# Nanobody variants against a YtkA-like domain-containing protein

The target was a YtkA-like domain-containing protein from Alphaproteobacteria.

Target sequence: MELDLSTTRPSSFKKFIVSVNSSLTPIAINKIHSWEIRVKTPDGRPVNDATITIIGGMPMHQHGMPTAPRVTKNLGQGRYLLEGMKFSMTGWWELIVQIDAGSFQDNVTFNLMLR

Starting nanobody (VHH), numbered sequentially along the chain: EVQLLESGGGLVQAGDSLRLSCAASGRTFSLFSMGWFRQAPGKEREFVAAIDFHRGSTYYADSVKGRFTISRDNAKNTVYLQMNSLKPEDTAIYYCAATRLVWYRDLIQPEEYEYWGQGTQVTVSS

In silico complex, binder last:
């Protein structure tokens, strides 16, 4: 099964549409950088009151990221600045985004293949 | 916030089985990986078993592998530990714990768990 490398995906229970964007293109190994996360409802309205948790790791190696990235700014319009991203090696990474927006909670996984 | 309550402990004979339950309340249970840890008197809390929220992968300490089975029921917000072929060395307080992490190397570390139950005593007589 091929990995889905999409950077915009619906969350697992369809509560949100989530987009991610790295400040580094291409992503360099062992370089701290930031991402922007955008959260919308399925009908396209921004979600401005989310608490977002990031769990990154390599499924084949069963370890996480070398850092603990976190949202440091609410940028408005459903956008969140995620700082402290760092990837320690090449290969397949998963980025699990958990979203808590009050009465709705969901998650979504993004795949990265780093070379 | 998540609150955890273990049940199902007791006094049993070596070779018996017990099933522990851990009922969760509060925030969405399905967003948490769950672990069981145990602590015998005078010893540090040690990893027993875990089940991740991401793929439902299960992990076991070598001392319980093949005898214990962890499972979860997200509809009931409950995680279980089926303990078969119990031995006196399994005697301990058993704790249920929850974390947002998913990777084996994190799930075996008690320090990575954010929420803990109060524990349930399991005593296995010879």
């Amino acid at each position: 099964m091929e990995l889905d490398l999409s950077t915009t995906r619906p969350s697992s229970f369809k509560k949100f549409i989530v987009s991610v964007n790295s400040s580094l293109t291409p992503i360099a190994i062992n370089k701290i950088h930031s991402w922007e996360i955008r959260v919308k409802t399925p009908d396209g309205r921004p979600v401005n009151d989310a608490t977002i948790t990031i769990i990154g790791g390599m499924p084949m190696h069963q370890h996480g990221m070398p850092t603990a990235p976190r949202v440091t700014k609410n940028l408005g319009q459903g956008r969140y600045l995620l700082e402290g991203m760092k990837f320690s090696m090449t290969g397949w990474w998963e980025l699990i985004v958990q979203i808590d927006a009050g009465s709705f909670q969901d998650n979504v996984t993004f795949n990265l293949m780093l070379r | 916030e998540v609150q955890l309550l273990e049940s199902g402990g007791g006094l049993v004979q070596a070779g018996d089985s017990l099933r522990l339950s851990c009922a969760a309340s509060g925030r969405t249970f399905s967003l948490f990986s769950m672990g069981w840890f145990r602590q015998a008197p005078g010893k540090e809390r040690e990893f027993v078993a875990a089940i991740d929220f991401h793929r439902g992968s299960t992990y076991y300490a070598d001392s319980v592998k093949g005898r214990f089975t962890i499972s979860r029921d997200n509809a009931k917000n409950t995680v279980y530990l089926q303990m078969n072929s119990l031995k006196p060395e399994d005697t301990a307080i058993y704790y249920c714990a929850a974390t947002r992490l998913v990777w084996y190397r994190d799930l075996i570390q008690p320090e990575e768990y954010e929420y803990w139950g109060q524990g349930t005593q399991v005593t296995v007589s010879s």

All structures and binding effects described here were predicted by computation, and none was measured.

## 1. p.Arg27Gly

The CDR1 substitution p.Arg27Gly was predicted to diminish binding sharply relative to the starting design, which served as the reference. The binder's Arg27 had formed a salt bridge with target Asp100 and rested against target Gln105. With glycine there, the nanobody could not be placed reliably on the target.

Glycine offers neither charge nor reach, and it also loosens the backbone. Losing the ion pair was a likely cause, though a more mobile CDR1 may have contributed. The reference was unchanged.

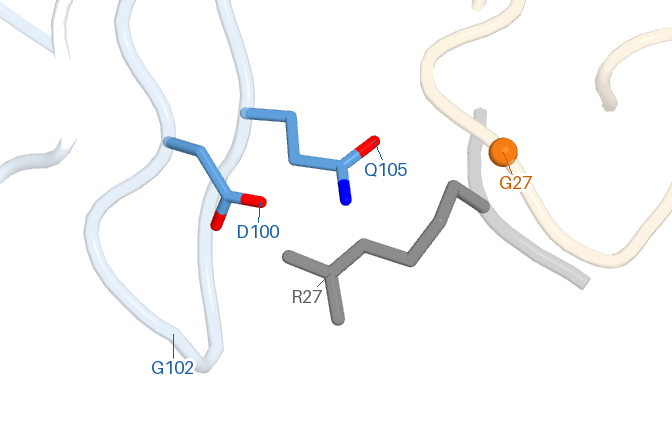
Binder substitution p.Arg27Gly near target Asp100, Gly102 and Gln105, with the old side chain in gray, the new one in orange and target residues in blue. These views use one predicted model apiece and draw its polar contacts as dashes; the discussion ignores those that don't recur across predictions.

## 2. p.His54Tyr

Predicted affinity decreased with p.His54Tyr in CDR2. In the reference, the binder's His54 hydrogen-bonded to target Glu94 and lay against Glu94, Ile96 and Thr109, all on target strands. The variant gave no dependable model of the complex.

Histidine combines a compact, flat ring with nitrogens that can donate a hydrogen bond. Tyrosine is also aromatic, but its donor lies farther out, so it may have been unable to keep both the packing and the bond. His54 was retained.

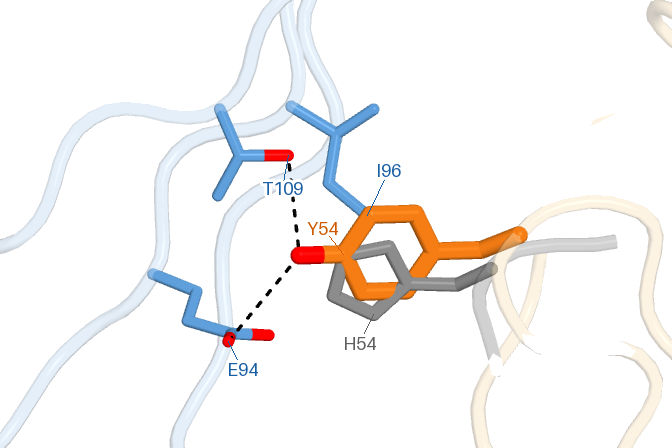
Binder substitution p.His54Tyr beside target Glu94, Ile96 and Thr109.

## 3. p.Arg105Phe

The variant carrying p.Arg105Phe in CDR3 scored level with the reference. The binder's Arg105 had leaned on target His63. Phenylalanine lay against the neighboring target Gln62 instead, and a hydrogen bond joined their backbones.

One contact appeared to have been traded for others of similar worth. A main-chain bond needs no particular side-chain chemistry, so the ring itself may have added little. The substitution was not carried forward.

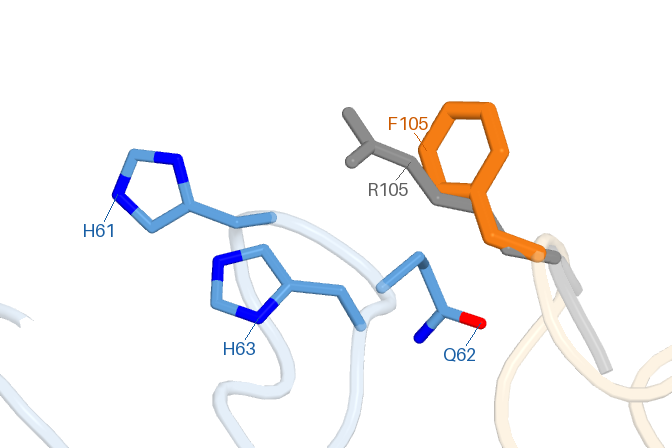
Binder substitution p.Arg105Phe with target His61, Gln62 and His63.

## 4. p.Leu31Ser

In CDR1, p.Leu31Ser was expected to leave affinity essentially unchanged. The binder's Leu31 had made a backbone-mediated hydrogen bond with target Gln98 and packed against target Asn107. The small, polar serine only grazed Gln98.

Since those contacts could be given up without an evident cost, leucine was probably contributing little on this polar stretch of strand. Serine brought no gain either, and the reference kept Leu31.

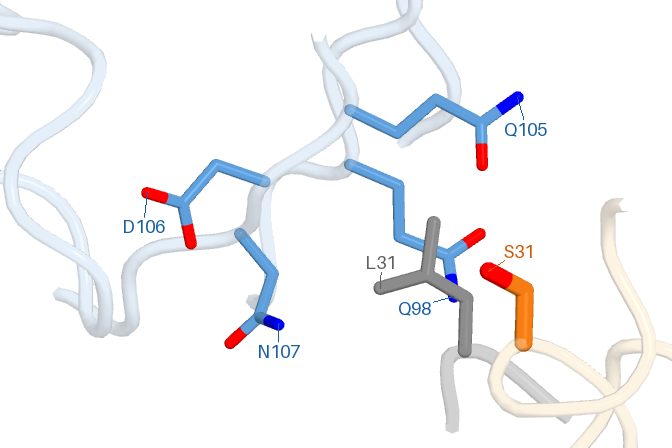
Binder substitution p.Leu31Ser near target Gln98, Gln105, Asp106 and Asn107.

## 5. p.Trp103Ala

The calculation disfavored p.Trp103Ala in CDR3. The binder's Trp103 had spread over target Ile55, Gly56, Gly57, Pro59, Gln62, His63 and Gly64, and had hydrogen-bonded to the backbone of Gly56. No convincing bound arrangement emerged for the alanine variant.

Glycines leave the target's main chain exposed, making a surface on which a flat ring can lie closely. Alanine's methyl group could neither cover that patch nor supply a side-chain hydrogen bond, which plausibly explained the loss. The variant was set aside.

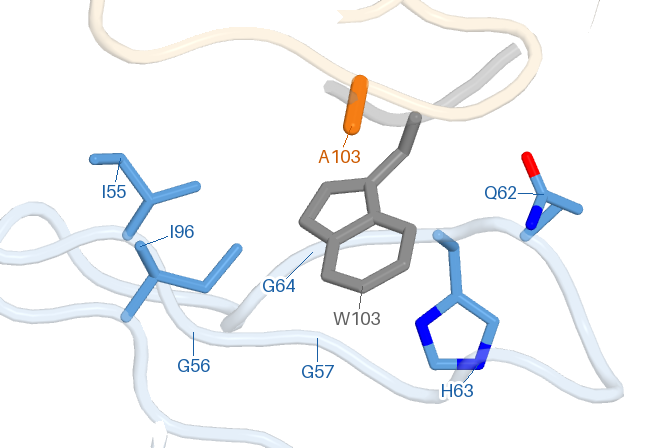
Binder substitution p.Trp103Ala, with the variant overlaid on the earlier design's pose, among target Ile55, Gly56, Gly57, Gln62, His63, Gly64 and Ile96.

## 6. p.His54Asn

The CDR2 variant p.His54Asn scored below the reference. Its position on the target was uncertain, so nothing could be identified in place of histidine's hydrogen bond to target Glu94 or its packing on target Ile96 and Thr109.

Asparagine can mimic one of histidine's nitrogens, but it lacks the ring. Taken with the tyrosine result, this suggested that neither a donor nor an aromatic ring was enough unless the size and geometry also fitted. The reference again kept His54.

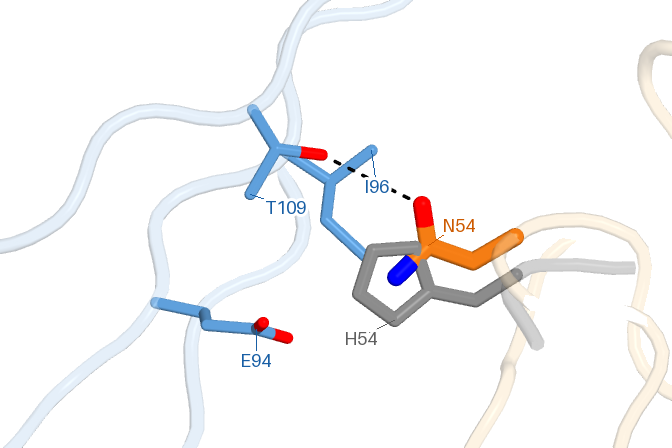
Binder substitution p.His54Asn beside target Glu94, Ile96 and Thr109.

## 7. p.Arg100Asp

Reversing a CDR3 charge with p.Arg100Asp was expected to reduce affinity greatly. The binder's Arg100 had only brushed target Thr53, Ile55 and Gln98, yet the aspartate variant yielded no trustworthy complex.

Such faint contacts did not account for so large an effect. Arginine may have supported the shape of CDR3, or a new negative charge may have been unwelcome near a target face bearing Glu94 and Asp100. Neither possibility was established, and arginine was retained.

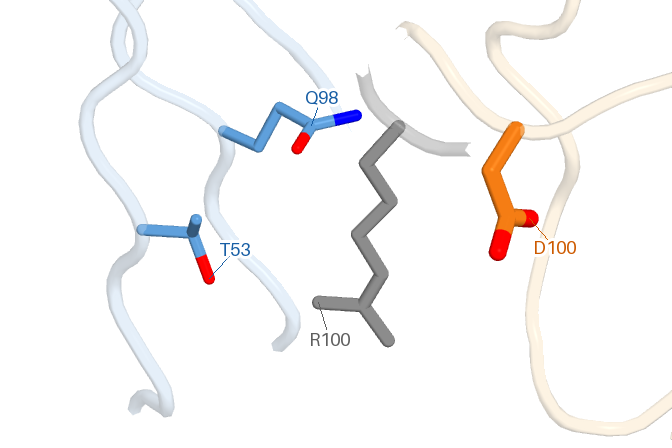
Binder substitution p.Arg100Asp near target Thr53 and Gln98.

## 8. p.Leu31Lys

With p.Leu31Lys in CDR1, predicted affinity stayed about the same. Leucine's hydrogen bond with target Gln98 and its packing on target Asn107 gave way to a glancing contact between lysine and Gln98. Elsewhere, the binder's Phe53 in CDR2 lost its contact with target Ile96.

Lysine formed no salt bridge, although the target had aspartates in this region. Like serine, it seemed to be tolerated without engaging the surface, and it was not adopted.

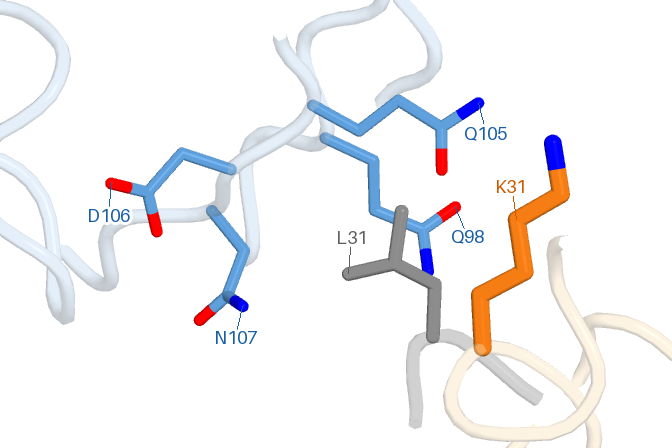
Binder substitution p.Leu31Lys near target Gln98, Gln105, Asp106 and Asn107.

## 9. p.Leu101Ile

The CDR3 substitution p.Leu101Ile was predicted to diminish binding. The binder's Leu101 had no persistent contact with the target, and the isoleucine variant could not be positioned with confidence, so the contacts offered no explanation.

Isoleucine branches closer to the backbone than leucine and restricts it differently. That might have disturbed the adjacent binder residues Val102 and Trp103, which did touch the target. Leu101 stayed in the reference.

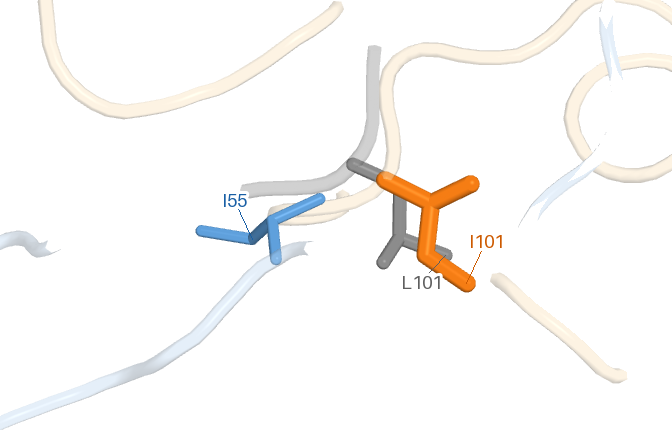
Binder substitution p.Leu101Ile near target Ile55.

## 10. p.Arg105Leu

The calculation strongly disfavored p.Arg105Leu in CDR3. The binder's Arg105 had packed against target His63, whereas the leucine variant settled into no reliable binding arrangement.

Loss of the positive charge was an insufficient explanation, because the uncharged phenylalanine had been tolerated. Arginine and phenylalanine both end in flat groups, and branched leucine may have suited this version of CDR3 less well, but the contacts left the size of the drop unexplained. The reference was unchanged.

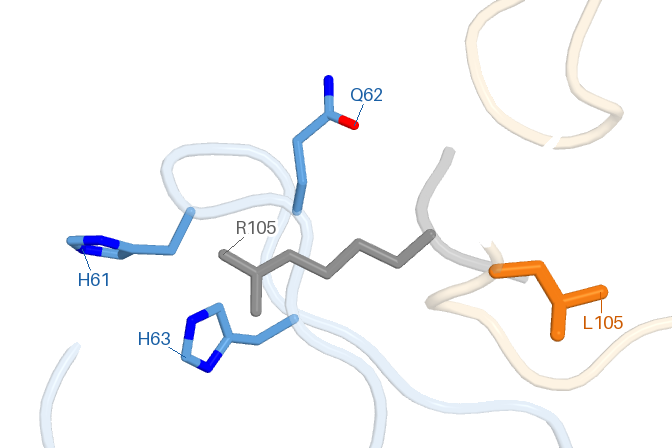
Binder substitution p.Arg105Leu with target His61, Gln62 and His63.

## 11. p.Arg100Asn

Predicted affinity fell with p.Arg100Asn in CDR3, though less steeply than with aspartate. Arginine's light contacts with target Thr53, Ile55 and Gln98 were again replaced by an unresolved interface.

Asparagine is close to aspartate in size but is neutral. The two results were consistent with one penalty for losing the long, positive side chain and another for adding a negative charge. This remained an inference, since the contacts showed no clear role for the binder's Arg100. The substitution was dropped.

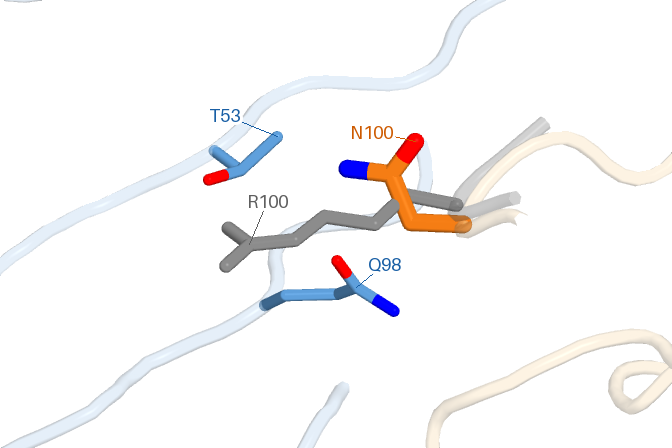
Binder substitution p.Arg100Asn near target Thr53 and Gln98.

## 12. p.Trp103Tyr

The CDR3 substitution p.Trp103Tyr was predicted to boost binding. Tyrosine kept tryptophan's packing on target Gly57, Gln62, His63 and Gly64, but gave up target Ile55, Gly56 and Pro59, including the hydrogen bond to the Gly56 backbone. It newly reached target Glu94, packing against it and forming a hydrogen bond.

Unlike alanine, tyrosine preserved a flat ring over the glycine-rich patch. Its hydroxyl is also a good donor for a carboxylate, and that pairing probably outweighed the smaller footprint. This variant became the reference.

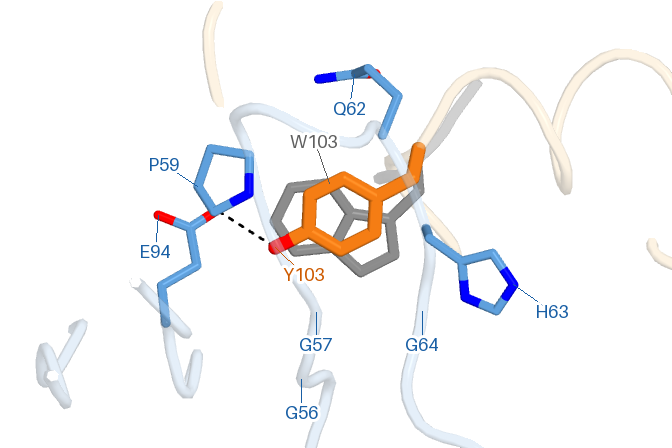
Binder substitution p.Trp103Tyr among target Gly56, Gly57, Pro59, Gln62, His63, Gly64 and Glu94.

## 13. p.Asp106Glu

Adding p.Asp106Glu in CDR3 was expected to enhance affinity over the Tyr103 reference. The binder's Asp106 had scarcely reached target Gly64. Glutamate packed against target His63 and hydrogen-bonded to the backbone of Gly64.

Both side chains are negatively charged, so the gain most likely came from length. An extra methylene could bring the carboxylate within range of the target's main chain. The new reference carried both Tyr103 and Glu106.

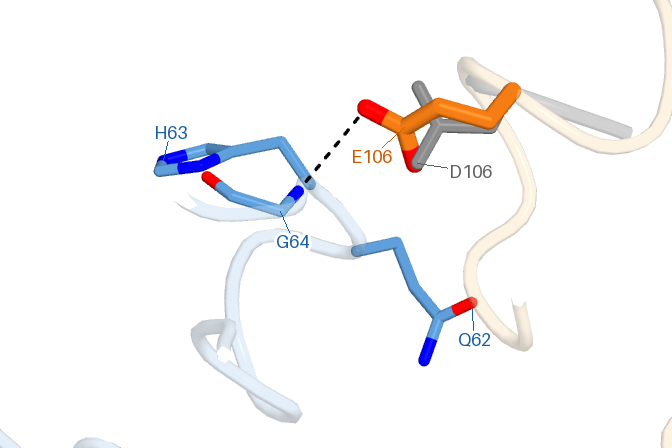
Binder substitution p.Asp106Glu beside target Gln62, His63 and Gly64.

## 14. p.Leu31Trp

Predicted affinity increased when p.Leu31Trp was introduced into CDR1. In the current reference, the binder's Leu31 packed on target Gln98 and made a backbone-mediated hydrogen bond with it. Tryptophan lost that bond but extended across target Gln98, Ile99, Asp100, Gln105 and Asp106.

The broad indole ring apparently covered strand surface that leucine, serine and lysine had left largely unused. Even polar residues offer methylene groups and backbone for a ring to rest on. Serine and lysine had been tried before the CDR3 changes, however, so that comparison was indirect. Trp31 joined Tyr103 and Glu106 in the reference.

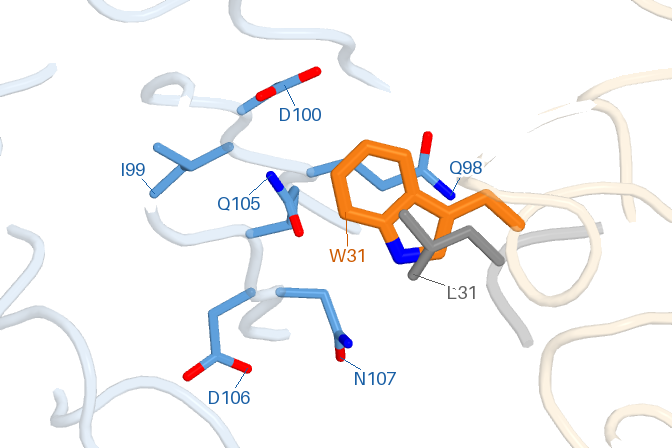
Binder substitution p.Leu31Trp with target Gln98, Ile99, Asp100, Gln105, Asp106 and Asn107.

## 15. p.Arg105Leu

Made on the updated reference, p.Arg105Leu in CDR3 was predicted to have little effect on binding. The binder's Arg105 now shared a main-chain hydrogen bond with target Gln62 and packed on target His63. Leucine preserved the bond and shifted its packing to Gln62, much as phenylalanine had.

The same substitution had been heavily disfavored in the starting design. The accumulated changes may have steadied the interface enough to make this side chain less important, although no variant showed which change was responsible. Arg105 was kept.

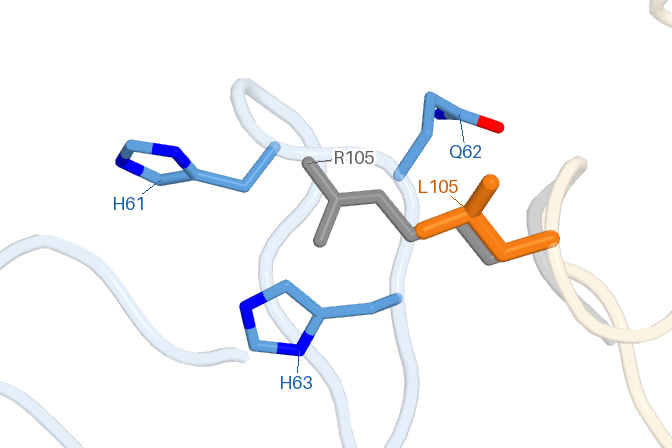
Binder substitution p.Arg105Leu in the updated reference, with target His61, Gln62 and His63.

## The final design

The best design carried p.Leu31Trp/p.Trp103Tyr/p.Asp106Glu. It scored far above the starting nanobody in the calculation, and its interface was modelled with confidence.

Final sequence: EVQLLESGGGLVQAGDSLRLSCAASGRTFSWFSMGWFRQAPGKEREFVAAIDFHRGSTYYADSVKGRFTISRDNAKNTVYLQMNSLKPEDTAIYYCAATRLVYYRELIQPEEYEYWGQGTQVTVSS

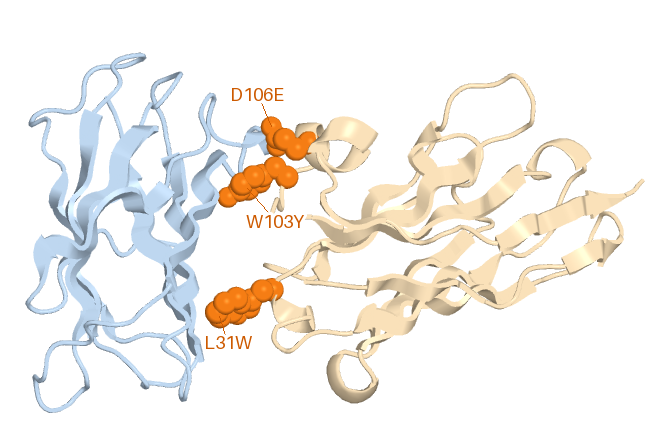
The whole final complex, with the target in pale blue, the binder in pale orange and the side chains that differ from the start as orange spheres.

## What the predictions favored against this target

In CDR1, the predictions favored a long, positive side chain at binder position 27, where arginine paired with target Asp100 and, in the final model, bonded to the backbone of target Gly102. At binder position 31, they favored a broad aromatic ring spanning the strands around target Gln98 and Gln105.

Target Glu94 was a focus of polar contacts, hydrogen-bonding with binder His54 and Tyr103 and forming a salt bridge with binder Arg55. Histidine was preferred at position 54, where it also packed on target Ile96 and Thr109. Position 103 was best served by a flat ring with a donor able to reach Glu94.

Along target Gln62 to Gly64, the predictions favored glutamate's reach at binder position 106. Target Gln62 also made hydrogen bonds with binder Tyr59, Tyr104 and Arg105, while binder Val102 covered target Ile96. Of these supporting residues, only Arg105 was varied, and its tolerance of leucine depended on the rest of the design.

The binder changes to avoid, by these predictions, were stripping the side chain at 27 or 103, replacing His54 with tyrosine or asparagine, and putting asparagine or especially aspartate at 100. Isoleucine at 101 was also disfavored, so even CDR3 residues with little direct contact could not be assumed free to change.